User: The target is a LuxR C-terminal-related transcriptional regulator from Halobacteria.

Target sequence: MGQSDTMLSPREQEVLEQMQKTLNTRSIATAMDIRISTVHTYLQRIDEKQRKAAATLAALDDIEYDERRARMTRDDDDDEGDSARDET

Starting minibinder sequence: SLSRETRSKMMNIMIKLYAAVASGESISEVEEEFERLLASVSSEDERRILRTAFSDYFEDIKS

Structure prediction before any mutation:
């Protein structure tokens, strides 16, 4: 994915591209000319960003759910007000 | 060859494995996730690739 509207750094994106070719982290380290421990660090950062993105989406879903509930409660209040008018 | 989805799941498993080993925590949950991934692939060749990757990586990060 070439469009860079993500939280991934250029090196993190390169690790993902290498993962399309091999799951061998030693091979990835060689291809990127970095130490294997650095590959592990990039993988950990990718995971953290994925977790944050998932948490953000879940939070937005909760807001949307709460708005739906609030709207339904407001509608019930409007109906209750109409019922109060009929009290006479 | 492995699908993009399977590679992504395996990458997540490898990351969790590294974290568990580095912190000295149990890898039982990671092993369970790995077994679920193995069960989800239909090819014995793919399962062997995944098992080799898991085993090689675990040995690398243990030492």
């Amino acid at each position: 994915m070439g469009q860079s509207d993500t939280m991934l750094s250029p090196r993190e994106q390169e690790v993902l591209e290498q993962m399309q070719k091999t799951l061998n982290t030693r091979s990835i380290a060689t291809a990127m000319d970095i130490r294997i421990s650095t590959v592990h660090t990039y993988l950990q950062r990718i995971d953290e960003k994925q977790r944050k993105a998932a948490a953000t989406l879940a939070a937005l879903d909760d807001i949307e759910y709460d708005e739906r509930r609030a709207r339904m409660t407001r509608d019930d209040d409007d109906d209750e007000g109409d019922s109060a008018r009929d009290e006479t | 060859s492995l699908s993009r989805e399977t590679r992504s799941k395996m990458m997540n498993i490898m990351i969790k494995l590294y974290a568990a080993v580095a912190s000295g925590e149990s890898i039982s949950e990671v092993e369970e996730e790995f077994e679920r991934l193995l069960a989800s692939v239909s090819s014995e060749d793919e399962r062997r690739i995944l098992r080799t990757a898991f085993s090689d990586y675990f040995e690398d990060i243990k030492s």

Expert: All structures here are modelled, so every effect on binding is a prediction rather than a measurement.

User: In binder helix 3, L50 has no stable target contact and A53 rests against target L23. Is complex formation favoured or disfavoured by L50K with A53E?

Expert: Disfavoured, by prediction. E53 meets target N24 instead, and the binder shifts. Its I15 gains target M19, but its R7 loses a hydrogen bond to that residue's backbone and its Y57 leaves target T25. Added charge may suit the surroundings of a leucine poorly.

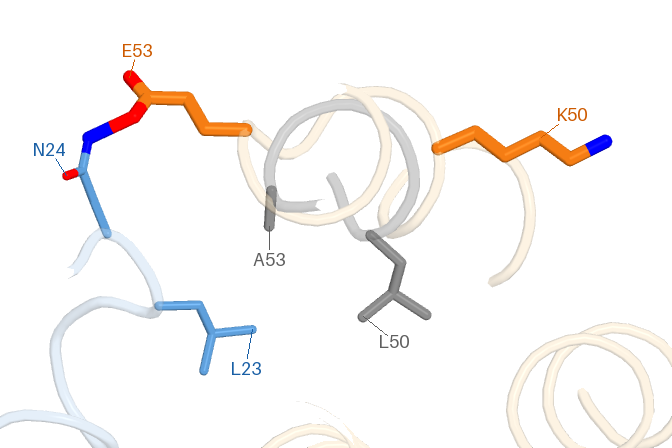
A53E and L50K with target L23 and N24, showing old side chains in gray, new ones in orange and target residues in blue. Throughout, dashed lines are the polar contacts of just the one model drawn; the discussion ignores those that don't recur across predictions.

User: Binder loop residue L2 grazes target L23, and N12 in helix 1 hydrogen-bonds to target Q50. If built, would an L2E, N12P mutant beat the reference, still the starting design?

Expert: Probably not; it is predicted to fall short. No reliable binding arrangement emerges. Proline cannot replace the side-chain hydrogen bond and tends to break helices, a plausible cause, though L2E may contribute.

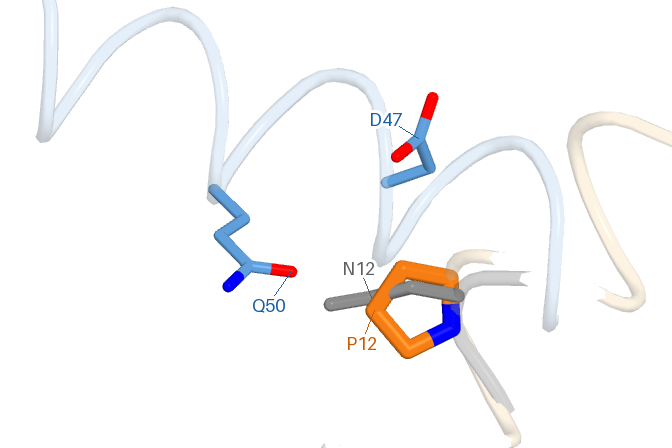
N12P overlaid on the reference pose, with target D47 and Q50.

User: Binder I15 in helix 1 lies against target D47, and D60 in helix 3 forms a salt bridge with target R26. Claim: I15L with D60V makes a better binder. Agree or disagree?

Expert: Disagree; predicted binding is far worse, and the binder's placement becomes uncertain. Valine cannot pair with arginine's charge, and leucine's different branching may also spoil the fit.

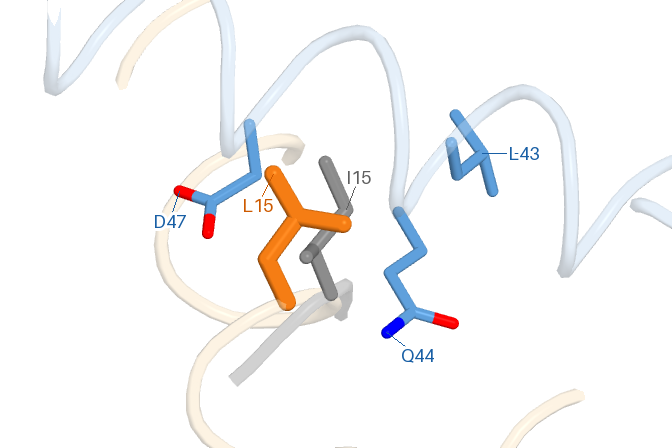
I15L with target L43, Q44 and D47.

User: In binder helix 1, M14 touches target M19 and I15 touches target D47. What consequence does M14H with I15T have for binding?

Expert: Binding is expected to weaken. The mutant finds no convincing position on the target. Both substitutions make the helix face more polar, which probably undermines its hydrophobic packing.

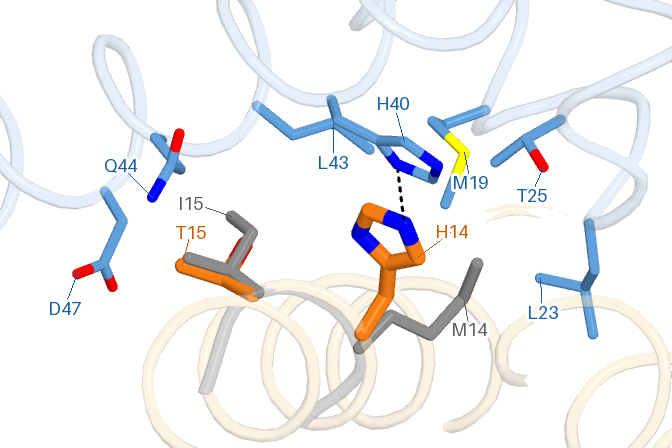
M14H and I15T with target M19, L23, L43 and D47 among the surrounding residues.

User: Binder Y18 in helix 1 leans on target H40, while L50 has no regular partner. Do Y18F and L50D favour or disfavour the complex?

Expert: They disfavour it in the model, leaving no trustworthy pose. Losing the tyrosine hydroxyl could matter, or aspartate in place of leucine could destabilise helix 3.

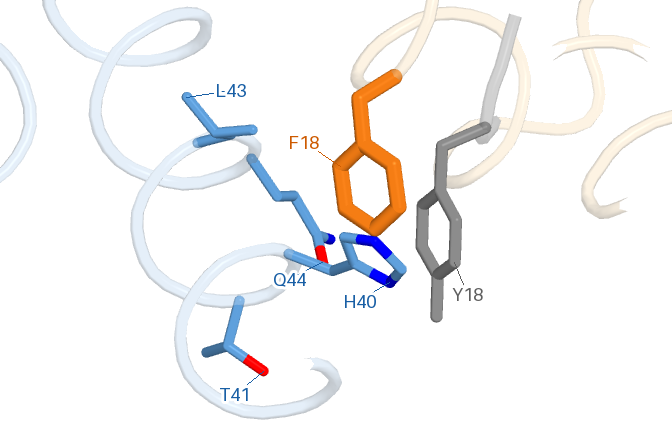
Y18F with target H40, T41, L43 and Q44.

User: Binder L2 only brushes target L23, and L50 makes no lasting contact. Would an L2V, L50F mutant outbind the reference?

Expert: Probably not; it is computed to bind less well, so the starting design stays. F50 reaches target L23, while V2 has no consistent contact. These contacts do not readily explain the decline.

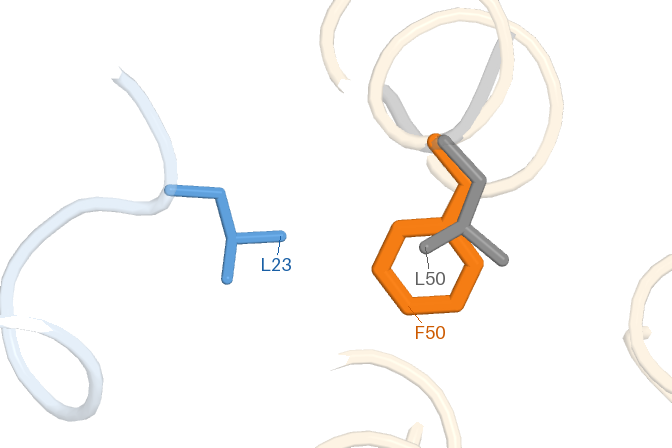
L50F with target L23.

User: Neither binder A19 in helix 1 nor D56 in helix 3 consistently touches the target. Claim: the A19G, D56R mutant binds better. Agree or disagree?

Expert: Agree; it is predicted to bind far better and becomes the reference. G19 just grazes target D47 and R51, and R56 grazes target N24. Elsewhere, binder E25 gains a salt bridge to target R51, and target T25 gains packing from binder Y18 and a hydrogen bond from D60, although binder A53 leaves target L23. Removing a methyl group may let the helix settle closer, but neither substitution can be credited alone.

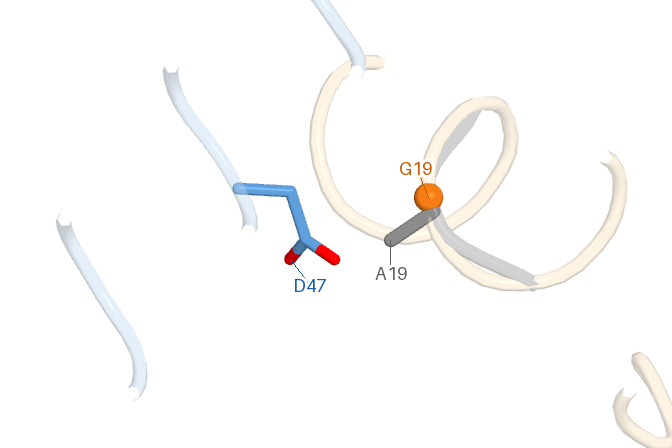
A19G with target D47, the earlier binder overlaid on the new pose.

User: In binder helix 1, R7 hydrogen-bonds to the target M19 backbone and touches target Q20, while A22 sits against target Q44. What do R7H and A22G do to binding?

Expert: Predicted binding strengthens, and both are carried forward. H7 keeps arginine's contacts and adds target L23, while G22 only skims target Q44. The compact ring may supply extra packing without sacrificing the hydrogen bond, and glycine may ease crowding.

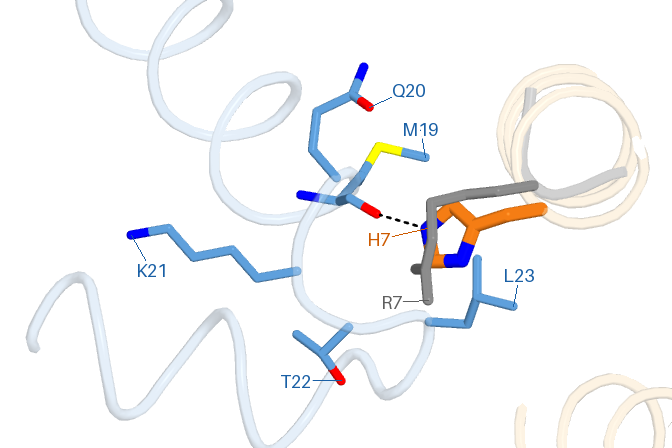
R7H with the target stretch from M19 to L23.

User: In binder helix 3, R56 now lies near the similarly charged target R26, and E59 has no settled contact. Is complex formation favoured by R56Q with E59D?

Expert: It is predicted to be about unaffected, so the reference stays. Q56 hydrogen-bonds to the backbone of target L23 and T25, and also bonds to and rests on the T25 side chain; D59 stays unengaged. Binder A53 and D60 gain packing, but N12 loses its bond to target Q50, and I15 and Y18 lose some packing. The gains and losses may cancel.

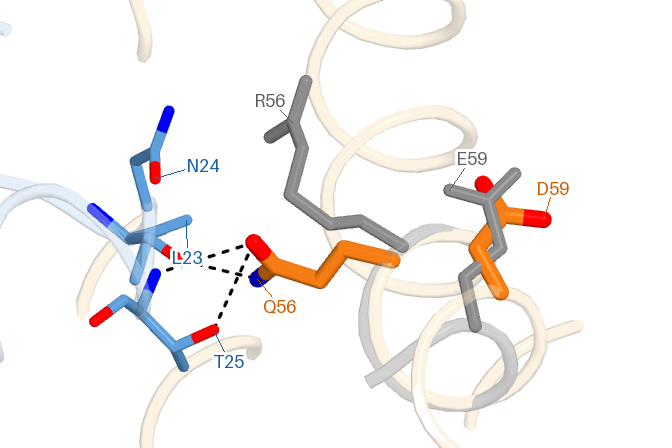
R56Q and E59D with target L23, N24 and T25, the earlier binder overlaid on the new pose.

User: Binder H7 bonds to the target M19 backbone and contacts target Q20 and L23, while G19 brushes target Q44 and D47. Would an H7V, G19K mutant beat the reference?

Expert: Probably not; it is expected to fall far short. V7 touches target M19 and Q20 without the hydrogen bond, and K19 hardly reaches target Q44. The binder shifts, rearranging its packing and losing the bond from N12 to target Q50. Valine's nonpolar side chain and lysine's bulk are both plausible causes.

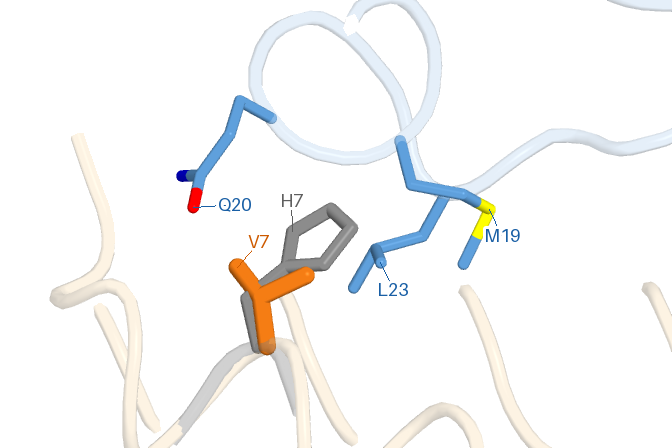
H7V with target M19, Q20 and L23, the earlier binder overlaid on the new pose.

User: In binder helix 1, M10 presses against target L23 and G22 skims target Q44. Claim: M10L with G22S improves binding. Agree or disagree?

Expert: Disagree; modelled binding is much worse, with no dependable placement. Branched leucine may fit less well than flexible methionine, or binder position 22 may lack room for serine.

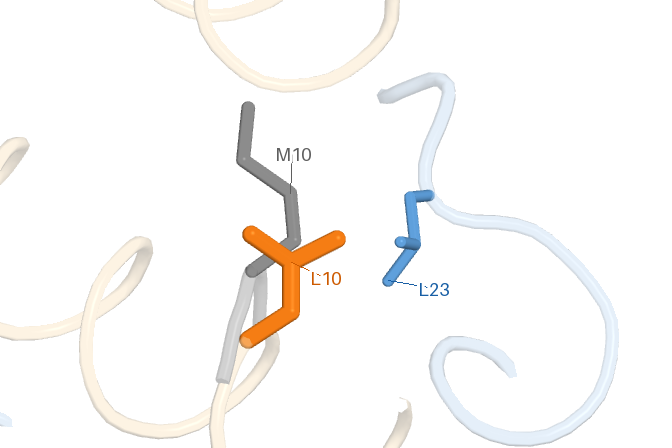
M10L with target L23.

User: Binder A20 in helix 1 lightly touches target D47 and R51, and loop residue E25 makes a salt bridge with that R51. What follows from A20L with E25R?

Expert: Binding is predicted to become much weaker. Neither new residue holds a target contact, and binder Y57 loses its hydrogen bond to the target L23 backbone and its packing against target T25. The charge reversal, the larger leucine or their combination could be responsible.

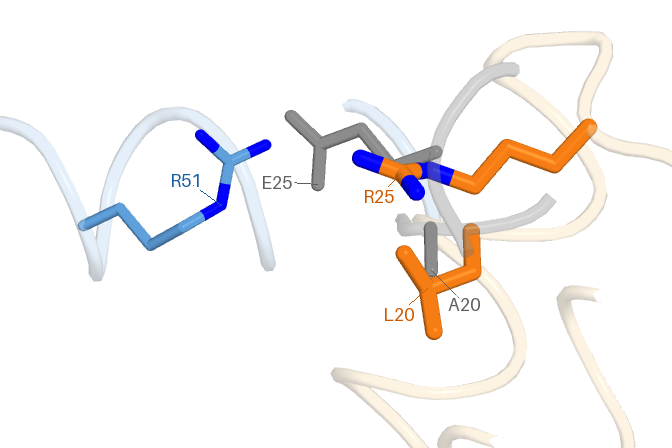
A20L and E25R with target R51.

User: Binder Y18 now contacts target T25, H40 and L43, while A53 has no stable partner. Is the complex favoured or disfavoured by Y18H with A53H?

Expert: Favoured, according to the prediction, making this the new reference. H18 retains target H40 and L43, and H53 spans target L23 and N24. Binder M14 also gains target L43, and D60 adds packing against target R26. A polar ring may suit the mixed leucine and asparagine surface, though either histidine could drive the gain.

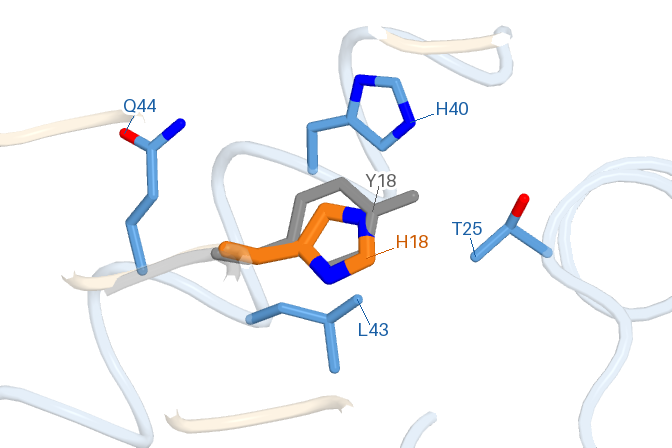
Y18H with target T25, H40, L43 and Q44.

User: Binder E25 pairs with target R51, and H53 covers target L23 and N24. Assuming an E25Q, H53L mutant were built, would it bind better?

Expert: Probably not; its computed binding is weaker. Q25 loses the salt bridge, and L53 touches only target L23. Despite some new contacts elsewhere, binder M14 and I15 lose packing and R56 approaches the positive target R26. Losing either the charge pair or the polar ring may unsettle the interface.

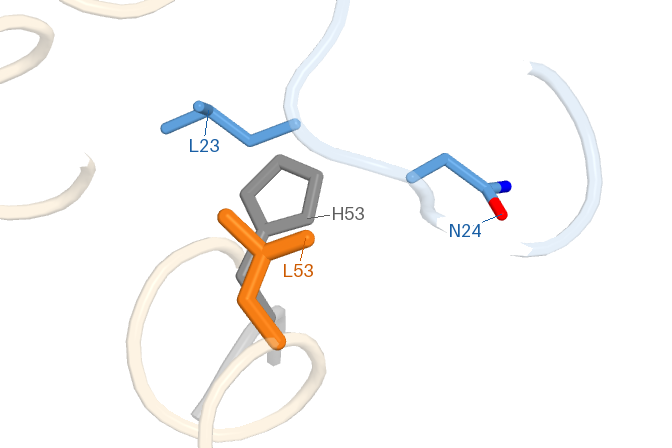
H53L with target L23 and N24.

User: Binder L2 grazes target L23, and M11 in helix 1 nestles against target M19 and Q20. Claim: the L2I, M11F mutant is the better binder. Agree or disagree?

Expert: Disagree; it is predicted to bind far worse. I2 remains marginal, and F11 meets target L16 and M19. Binder M14 loses target T25 and L43, and I15 loses target M19, suggesting that the rigid ring props neighbouring side chains away.

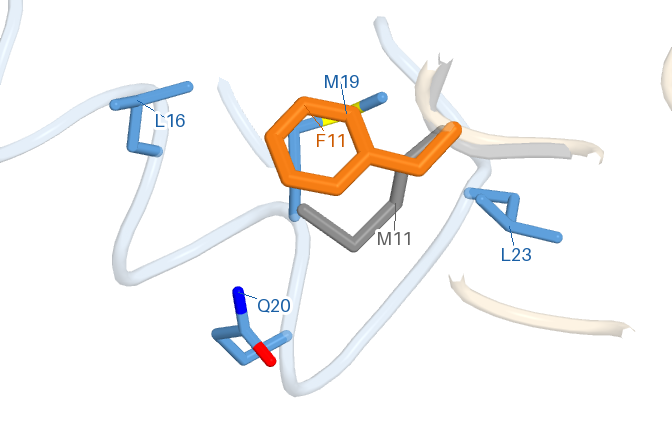
M11F with target L16, M19, Q20 and L23.

User: Binder E25 bridges to target R51, while Y57 in helix 3 hydrogen-bonds to the target L23 backbone and lies against target L23 and T25. What consequence does E25R with Y57W have?

Expert: Essentially none is predicted, and the reference stays. R25 forms a salt bridge with target D47 while lying against the like-charged target R51. W57 keeps the hydrogen bond but loses the packing. Arginine can apparently find another partner, so the earlier large loss with E25R may owe more to A20L or to that pairing.

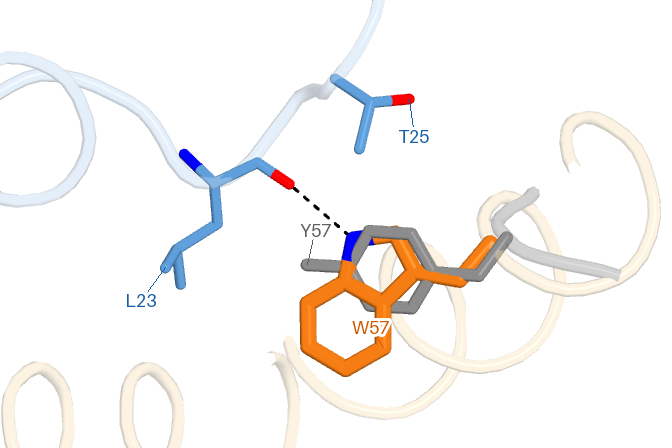
Y57W with target L23 and T25.

User: Which design is best overall?

Expert: The one carrying R7H, Y18H, A19G, A22G, A53H and D56R. It has a confidently modelled interface and is predicted to bind far better than the start.

Final sequence: SLSRETHSKMMNIMIKLHGAVGSGESISEVEEEFERLLASVSSEDERRILRTHFSRYFEDIKS

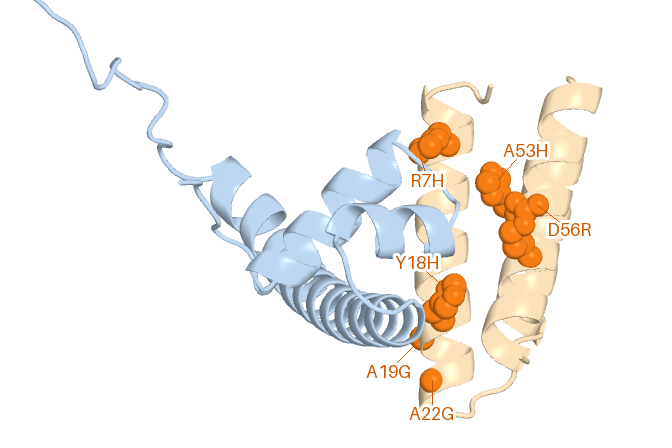
The final complex, with the target pale blue, the binder pale orange and side chains that differ from the start as orange spheres.

User: What does this target want from a binder?

Expert: The predictions favour a hydrophobic helix 1 face, with flexible methionines at binder positions 10, 11 and 14 plus I15, covering target M19, L23, L43 and I46. Around it, binder H7 and Y57 hydrogen-bond to the backbone of target M19 and L23 respectively, and N12 bonds to target Q50. The binder's acidic D60 pairs with target R26 and its E25 with target R51, though the latter bridge seems replaceable. Histidines at binder positions 18 and 53 suit the partly polar edges, and glycines at 19 and 22 may allow a close approach.

Because substitutions come in pairs, individual preferences remain inferences. On the binder, the predictions argue against proline in helix 1, polar residues at 14 and 15, leucine at 10, phenylalanine at 11, added bulk at 19, 20 or 22, replacing L50, and giving up the hydrogen bond at 7 or the negative charge at 60.